User: The target is a cytidine and deoxycytidylate deaminase domain-containing protein: MCQQHISAFVYDKRGRLLSSGQNSYIKTHPLQARIAAEVGEPHKVFLHAEVAALVKCDWDKAHRILVTRYNKQGKPLLAKPCKVCHQIIGMTNIKIVEHT

The starting antibody Fv, numbered sequentially along each chain, is: VH: QVQLVQSGAEVKKPGSSVKVSCKASGYTFTNHAMHWVRQAPGQGLEWIGYIFPKYGRTEYNQKFKDKATITADESTNTAYMELSSLRSEDTAVYYCARNGNGLNYWGQGTLVTVSS VL: DIQMTQSPSTLSASVGDRVTITCSASSSLELLHWYQQKPGKAPKLLIYTADFLKSGVPARFSGSGSGTEFTLTISSLQPDDFATYYCHQDQYLPYTFGQGTKVEVK

Co-folded model of the target and the binder:
């Protein structure tokens, strides 16, 4: 079974790295769970990379988020935010969402 | 700059109702839940409920489910809380507060006084 | 419902003191927040998710703890810090606050 490796990097307006995070198929997080319930997808409790990064940074300063996805072979894949991640990003000052 | 401006103080008779408003500015109104919190004189904080306008979702503390009705008007960026069948124990300051990670911005509060 | 018990309920302190306030929850939490409230004013968020300082809050404030036990610390009390402090959880419905801790002049 091939698992996706997703990372997220959050930057301020000056391009300084504020935080980073990775997804997990094992770990949950209560903010992930709360937002999942709020958007009507309460089953999506496993930690997403965007949530992992954003729980570790100052939301007032967050300006840009870069999301990367690789398969087990290290090849970049298209990574786009899910409904939960789209919602949490919209609750911040992030203006720029990038995927590789 | 996020700003929450509440309607003015109200003096009400028992059995009547009151509708408190909370006008939001400085952010995208529908992207955040708006919470209501009360504080009776000399007491602590109690969570009443929230509305999440984007999803049309409300949640209430069971204690207030038959007392409070929370609504929002997206065209005016205003949240409302209506309290019905007012009693003297409903006398309190009522706050609106925007949710993010924690209740990160608060209105100035609205004093509702219920007296005969 | 998650019960949030703060200790102490009232604390007398002098400017320059190190002040520690605790919050005990009836269930394990991660979404634990701290607020400051002065008389006649709305609460103000100080710390979110146990240990993150909100932007604009002085560095003398810090939070710590996990599970059921959480601490708010003021490293050197200033005149502006005499207030009531509340812990809060927004993890499990209904969301709840601690009963408050009043920090007053000794």
């Amino acid at each position: 079974m091939c698992q996706q490796h997703i990372s997220a990097f959050v930057y301020d307006k000056r391009g300084r790295l504020l935080s980073s995070g990775q997804n997990s198929y094992i770990k949950t997080h209560p903010l992930q769970a709360r937002i999942a319930a709020e958007v009507g997808e309460p089953h999506k409790v496993f930690l997403h990379a965007e949530v992992a990064a954003l729980v570790k940074c100052d939301w007032d300063k967050a300006h840009r988020i870069l999301v990367t996805r690789y398969n087990k072979q290290g090849k970049p894949l298209l990574a786009k935010p899910c409904k939960v991640c789209h919602q949490i990003i919209g609750m911040t000052n992030i203006k720029i969402v990038e995927h590789t | 700059q996020v700003q929450l401006v509440q309607s003015g103080a109200e003096v009400k008779k028992p059995g009547s109702s009151v509708k408190v408003s909370c006008k939001a500015s400085g952010y995208t109104f529908t992207n955040h839940a708006m919470h209501w919190v009360r504080q009776a004189p000399g007491q602590g904080l109690e969570w009443i409920g929230y509305i999440f306008p984007k999803y049309g979702r409300t949640e209430y503390n069971q204690k207030f489910k038959d007392k409070a009705t929370i609504t929002a008007d997206e065209s005016t960026n205003t949240a409302y809380m209506e309290l019905s069948s007012l009693r003297s124990e409903d006398t309190a300051v009522y706050y609106c507060a925007r949710n993010g990670n924690g209740l990160n911005y608060w209105g100035q509060g609205t004093l509702v006084t219920v007296s005969s | 419902d998650i019960q949030m018990t703060q200790s102490p309920s009232t604390l007398s302190a002098s400017v320059g003191d190190r002040v520690t306030i605790t919050c005990s929850a009836s269930s394990s939490l991660e979404l634990l927040h701290w607020y400051q409230q002065k008389p006649g004013k709305a609460p103000k968020l100080l710390i979110y998710t146990a240990d993150f300082l909100k932007s604009g809050v002085p560095a003398r404030f810090s939070g710590s703890g996990s599970g059921t036990e959480f601490t708010l610390t003021i490293s050197s009390l200033q005149p502006d810090d005499f207030a009531t402090y509340y812990c809060h959880q927004d993890q499990y419905l209904p969301y709840t606050f601690g009963q408050g801790t009043k920090v007053e002049v000794k």

Reply: All structures and mutation effects here are computed predictions, not measurements.

User: What is your best estimate of how heavy-chain H32→Y, N99→Q and G100→D affect binding?

Reply: They weaken it greatly, by this estimate. In the parent sequence, H32 in CDR-H1 rests on target M91, while in CDR-H3, N99 grazes the target and the G100 backbone hydrogen-bonds to target R34. The mutant cannot be placed reliably. Larger side chains may crowd the site, but no single mutation can be blamed.

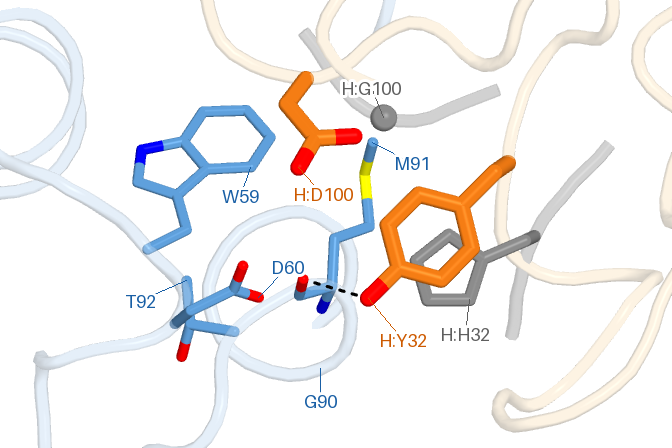
Heavy-chain H32→Y and G100→D near target W59, D60 and M91, with old side chains gray, new ones orange and target residues blue. The close-ups each come from a single predicted structure, whose polar contacts are dashed; the description keeps to bonds found in a majority of the models.

User: Do heavy-chain N31→R and Y55→R with light-chain E30→H weaken or strengthen the association?

Reply: They are predicted to weaken it sharply. Heavy-chain N31 and Y55 (CDR-H2) both hydrogen-bond to target Q87, and light-chain E30 (CDR-L1) lies against target P30. Again, no dependable binding mode emerges. Long, charged arginines may be poor substitutes around Q87.

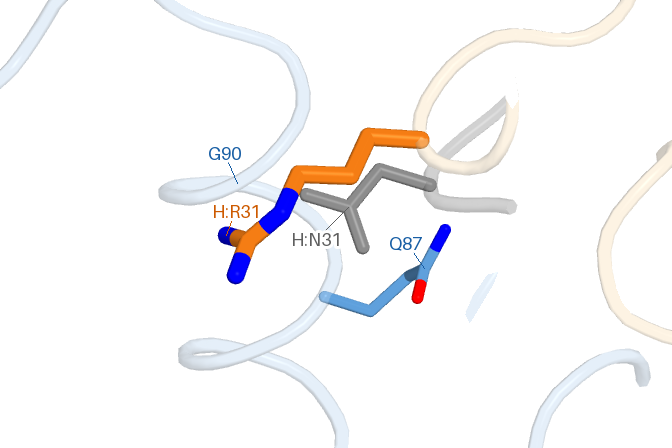
Heavy-chain N31→R beside target Q87 and G90.

User: Does heavy-chain H32→N with light-chain E30→Q and F52→M make this a weaker binder?

Reply: Not weaker; stronger, in the prediction. Heavy-chain N32 still touches target M91, and light-chain Q30 and M52 (CDR-L2) still touch target P30 and K56. The gain may arise elsewhere: heavy-chain Y105 reaches target D60, and light-chain K54 forms a salt bridge with target D58. This mutant becomes the parent sequence.

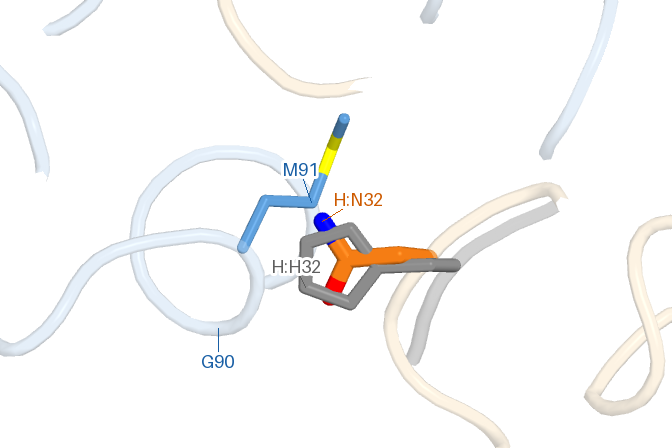
Heavy-chain H32→N beside target G90 and M91.

User: Characterise the effect of heavy-chain A33→N, F52→I and T58→A.

Reply: Favourable: predicted binding improves. In CDR-H1, N33 adds a hydrogen bond to target E38, whose carboxylate suits an amide donor. In CDR-H2, the smaller I52 keeps contact with E38 but leaves target Q87, and position 58 makes no lasting contact either way. Other Q87 contacts disappear, while new bonds to target D60 and the M91 backbone may help compensate. All three mutations carry forward.

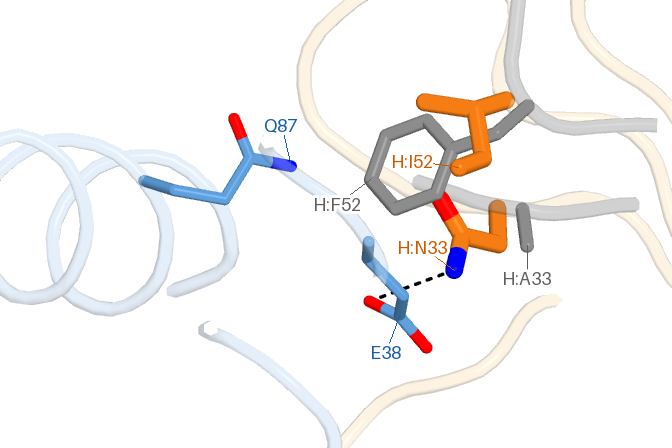
Heavy-chain F52→I and A33→N near target E38 and Q87.

User: Is light-chain Y48→F with S55→G worth pursuing for binding?

Reply: Yes, it is predicted to bind better. Framework F48 still lies against target C57 and D58, without the hydroxyl's hydrogen bond. In CDR-L2, G55 keeps the backbone bond to D58 but gives up serine's side-chain bond and the contact with target K61. Light-chain T49 newly touches target K56. Both hydroxyls seem dispensable, though the contacts hardly explain the gain. Both mutations join the parent sequence.

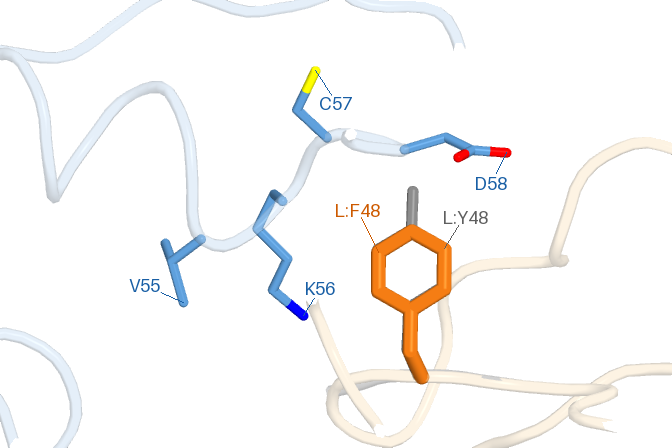
Light-chain Y48→F beside target V55, K56, C57 and D58.

User: Would you estimate that heavy-chain N31→F and N32→Q with light-chain F48→Y strengthen, weaken or preserve binding?

Reply: They weaken it, by this estimate. Heavy-chain F31 trades a hydrogen bond to the target's G90 backbone for contacts with Q87, and Q32 bonds to the backbone of both G90 and M91. Light-chain Y48 regains backbone partners in the target, but T49 loses its hold on target V55 and K56. Extra bonds at the mutated positions may not repay the disturbance nearby. The parent sequence stays.

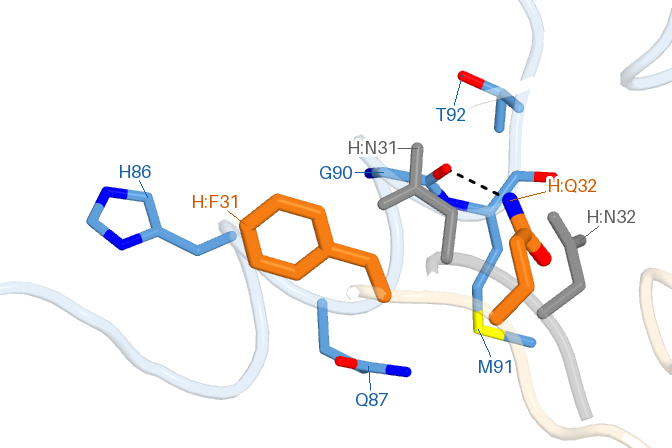
Heavy-chain N31→F and N32→Q near target Q87, G90 and M91.

User: Do heavy-chain N33→Y and N101→H with light-chain D51→E strengthen or weaken the association?

Reply: They weaken it substantially in the model. Heavy-chain Y33 keeps the bond to target E38 and spreads onto M91, while H101 in CDR-H3 adds contacts around target W59. However, light-chain E51 in CDR-L2 loses the salt bridge that aspartate makes with target K56, and heavy-chain N31 and N32 lose their bonds to the target's G90–M91 backbone. The larger side chains may displace these partners.

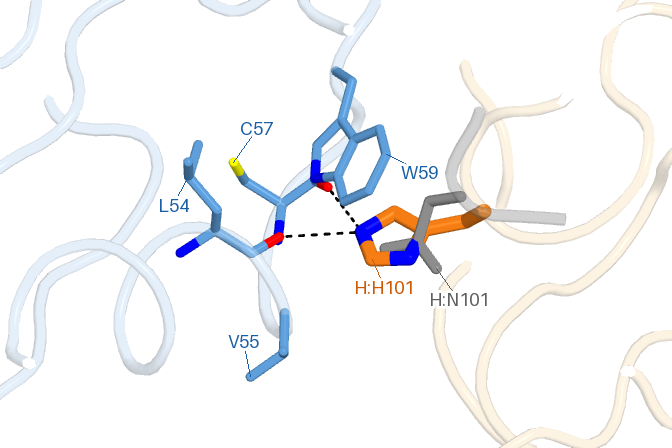
Heavy-chain N101→H among target L54, V55, C57 and W59.

User: Do heavy-chain N33→L and Y50→R make it a weaker binder?

Reply: Yes, a weaker one, as predicted. N33 and Y50 (CDR-H2) both hydrogen-bond to target E38. Leucine can only lean against it, although R50 supplies a salt bridge. The heavy-chain N31 and N32 bonds to the target backbone vanish again. E38 may prefer the neutral donor pair, though the two mutations are not separated.

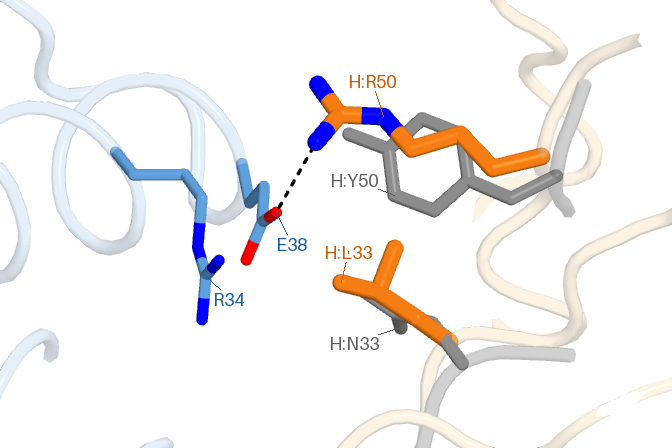
Heavy-chain N33→L and Y50→R near target R34 and E38.

User: How would you characterise heavy-chain N99→E with light-chain D90→V?

Reply: Favourable: modelled binding improves. Heavy-chain N99 only brushes target R34, whereas E99 forms a salt bridge with it. Light-chain V90 in CDR-L3 gives up its own bridge to R34 but keeps the backbone bond, and light-chain Y95 now hydrogen-bonds to and rests against that arginine. R34 thus switches acidic partners, plausibly to a better-placed one. This becomes the parent sequence.

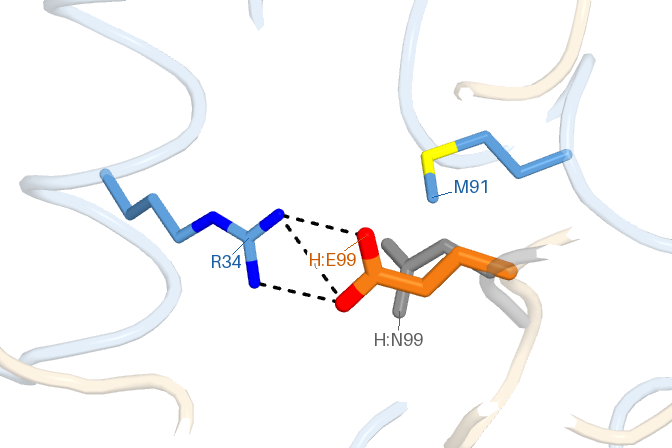
Heavy-chain N99→E near target R34 and M91.

User: Is the mutant with heavy-chain N31→T and E99→W worth pursuing?

Reply: No, it is expected to bind far worse. T31 preserves the contacts with target G90. W99 lies against target R34 but cannot form a salt bridge, light-chain Y95 no longer nestles against R34, and heavy-chain K54 loses its bond to target Q87. Leaving the arginine without an acidic partner is the likelier cause.

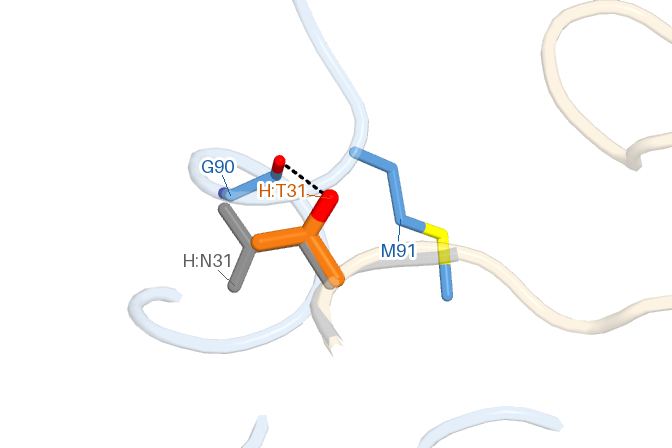
Heavy-chain N31→T beside target G90 and M91.

User: What is your estimate for heavy-chain N31→I and N32→L with light-chain V90→I?

Reply: Much weaker binding, by this estimate. Heavy-chain I31 and L32 still touch the target around G90 and M91, but their nonpolar side chains cannot donate the asparagines' hydrogen bonds to its backbone. Light-chain I90 loses the backbone bond to target R34, perhaps through added bulk. CDR-H2 contacts with target E38 and Q87 also slip.

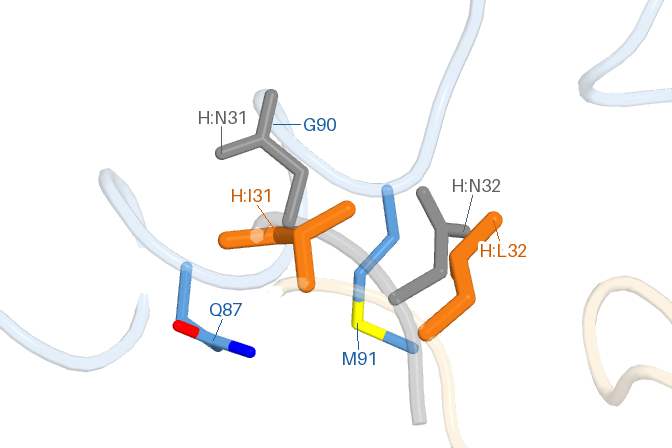
Heavy-chain N31→I and N32→L near target Q87, G90 and M91.

User: Do heavy-chain I52→L, R57→Y and N104→T weaken or strengthen the association?

Reply: Neither, as far as the prediction shows. In CDR-H2, L52 adds contact with target Q87, and Y57 replaces a bond to the target's E38 backbone with packing against A37 and E38. T104 in CDR-H3 drops the bond to target D60, and heavy-chain K54 loses its bond to Q87. New packing may offset the lost bonds. The parent sequence is retained.

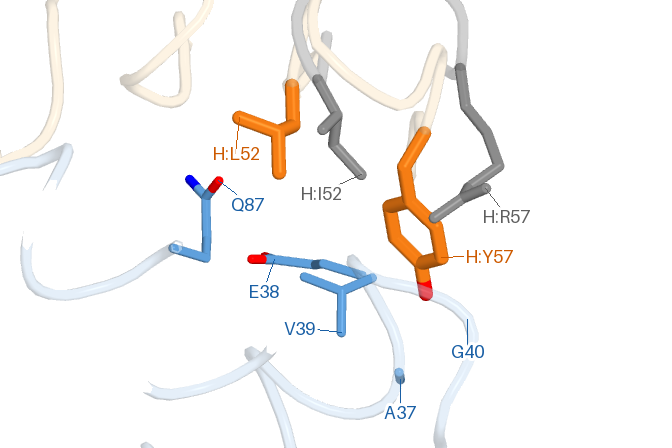
Heavy-chain R57→Y and I52→L near target A37, E38 and Q87.

User: Does heavy-chain N104→D with light-chain V90→D give a weaker binder?

Reply: Yes, predicted binding is weaker. Heavy-chain D104 replaces a hydrogen bond to target D60 with a neighbouring negative charge, which probably repels it. Light-chain D90 regains its salt bridge to target R34, but Y95 no longer rests against the arginine. With heavy-chain E99 present, a second acid may add little.

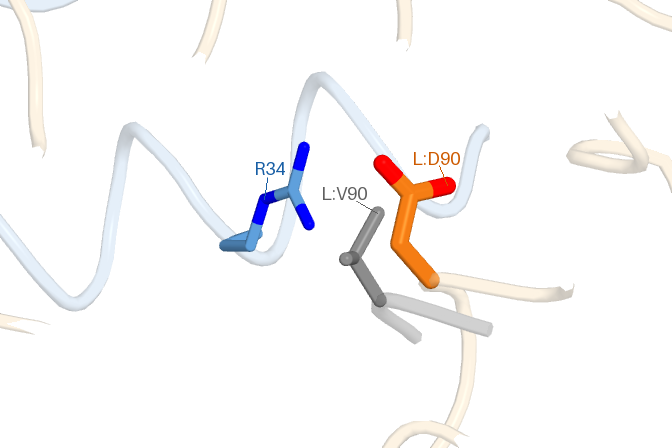
Light-chain V90→D beside target R34.

User: Characterise the effect of heavy-chain Y50→I and R98→S with light-chain Y95→H.

Reply: Very unfavourable: predicted binding suffers badly. In the parent sequence, heavy-chain Y50 and light-chain Y95 each combine ring contact with a hydrogen bond, to target E38 and R34 respectively. Heavy-chain R98 in CDR-H3 only skims target D60 and M91. The mutant has no trustworthy placement, so blaming the lost tyrosines remains an inference.

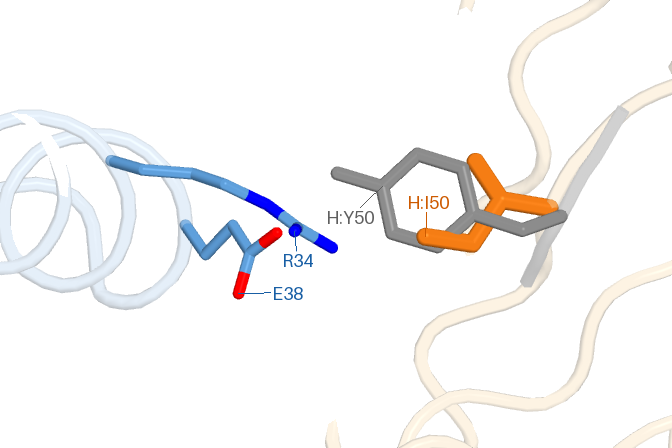
Heavy-chain Y50→I, overlaid on the parent sequence's pose, near target R34 and E38.

User: Is heavy-chain N104→D with light-chain Q30→H and V90→D worth pursuing?

Reply: No, it is predicted to bind much worse. Heavy-chain D104 again crowds the negative charge of target D60, and light-chain D90 again bridges to target R34. Only light-chain Q30→H distinguishes this from the earlier, milder loss, so histidine appears to add harm, although it still touches target P30. The effect may be indirect: heavy-chain E99 now sits near the negative target E38, and heavy-chain N101 loses its bond to the target's C57 backbone.

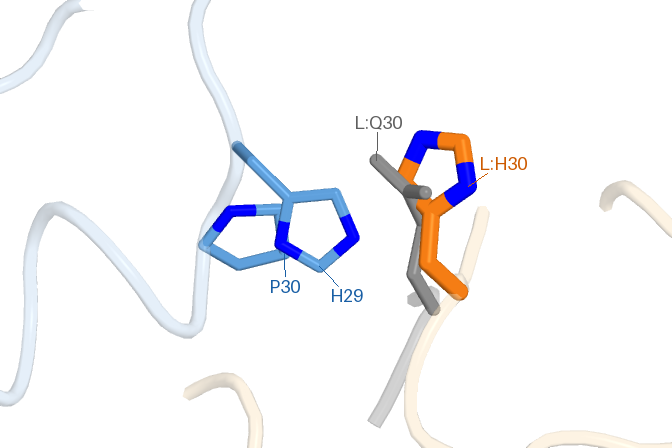
Light-chain Q30→H beside target H29 and P30.

User: Which design comes out best overall?

Reply: The current parent sequence, with a confidently modelled interface and far better predicted binding than the start. It carries heavy-chain H32→N, A33→N, F52→I, T58→A and N99→E, plus light-chain E30→Q, Y48→F, F52→M, S55→G and D90→V.

Its sequence is: VH: QVQLVQSGAEVKKPGSSVKVSCKASGYTFTNNNMHWVRQAPGQGLEWIGYIIPKYGRAEYNQKFKDKATITADESTNTAYMELSSLRSEDTAVYYCAREGNGLNYWGQGTLVTVSS VL: DIQMTQSPSTLSASVGDRVTITCSASSSLQLLHWYQQKPGKAPKLLIFTADMLKGGVPARFSGSGSGTEFTLTISSLQPDDFATYYCHQVQYLPYTFGQGTKVEVK

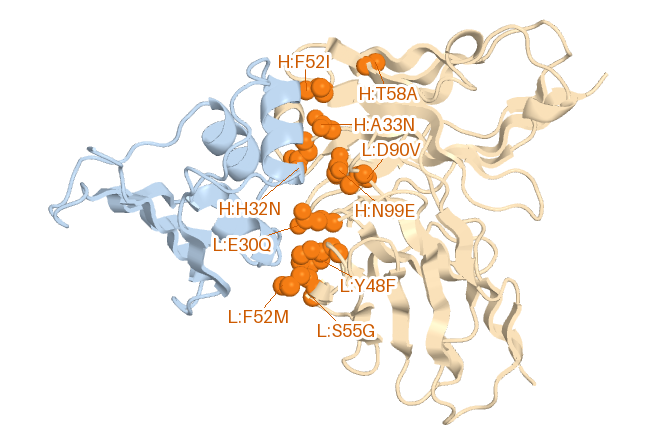
The final complex, with the target pale blue, the binder pale orange and side chains that differ from the start as orange spheres.

User: What does this target want from a binder?

Reply: The predictions favour one acid for target R34, at heavy-chain 99, supported by light-chain Y95 and a compact V90. Target E38 suits neutral hydrogen-bond donors at heavy-chain N33 and Y50, and the G90–M91 backbone suits small polar side chains at heavy-chain 31 and 32. Along the target's K56–D60 stretch, they favour light-chain F48 and M52 for packing, D51 and K54 for opposite charges, and heavy-chain N101 and Y105 for both contact and hydrogen bonds. Heavy-chain 52 and 57 appear more tolerant.

They disfavour bulky or nonpolar residues at heavy-chain 31–33, an acid facing target D60, histidine at light-chain 30, and leaving R34 without a salt bridge. Because the mutations come in groups, most of these single-position preferences are inferred.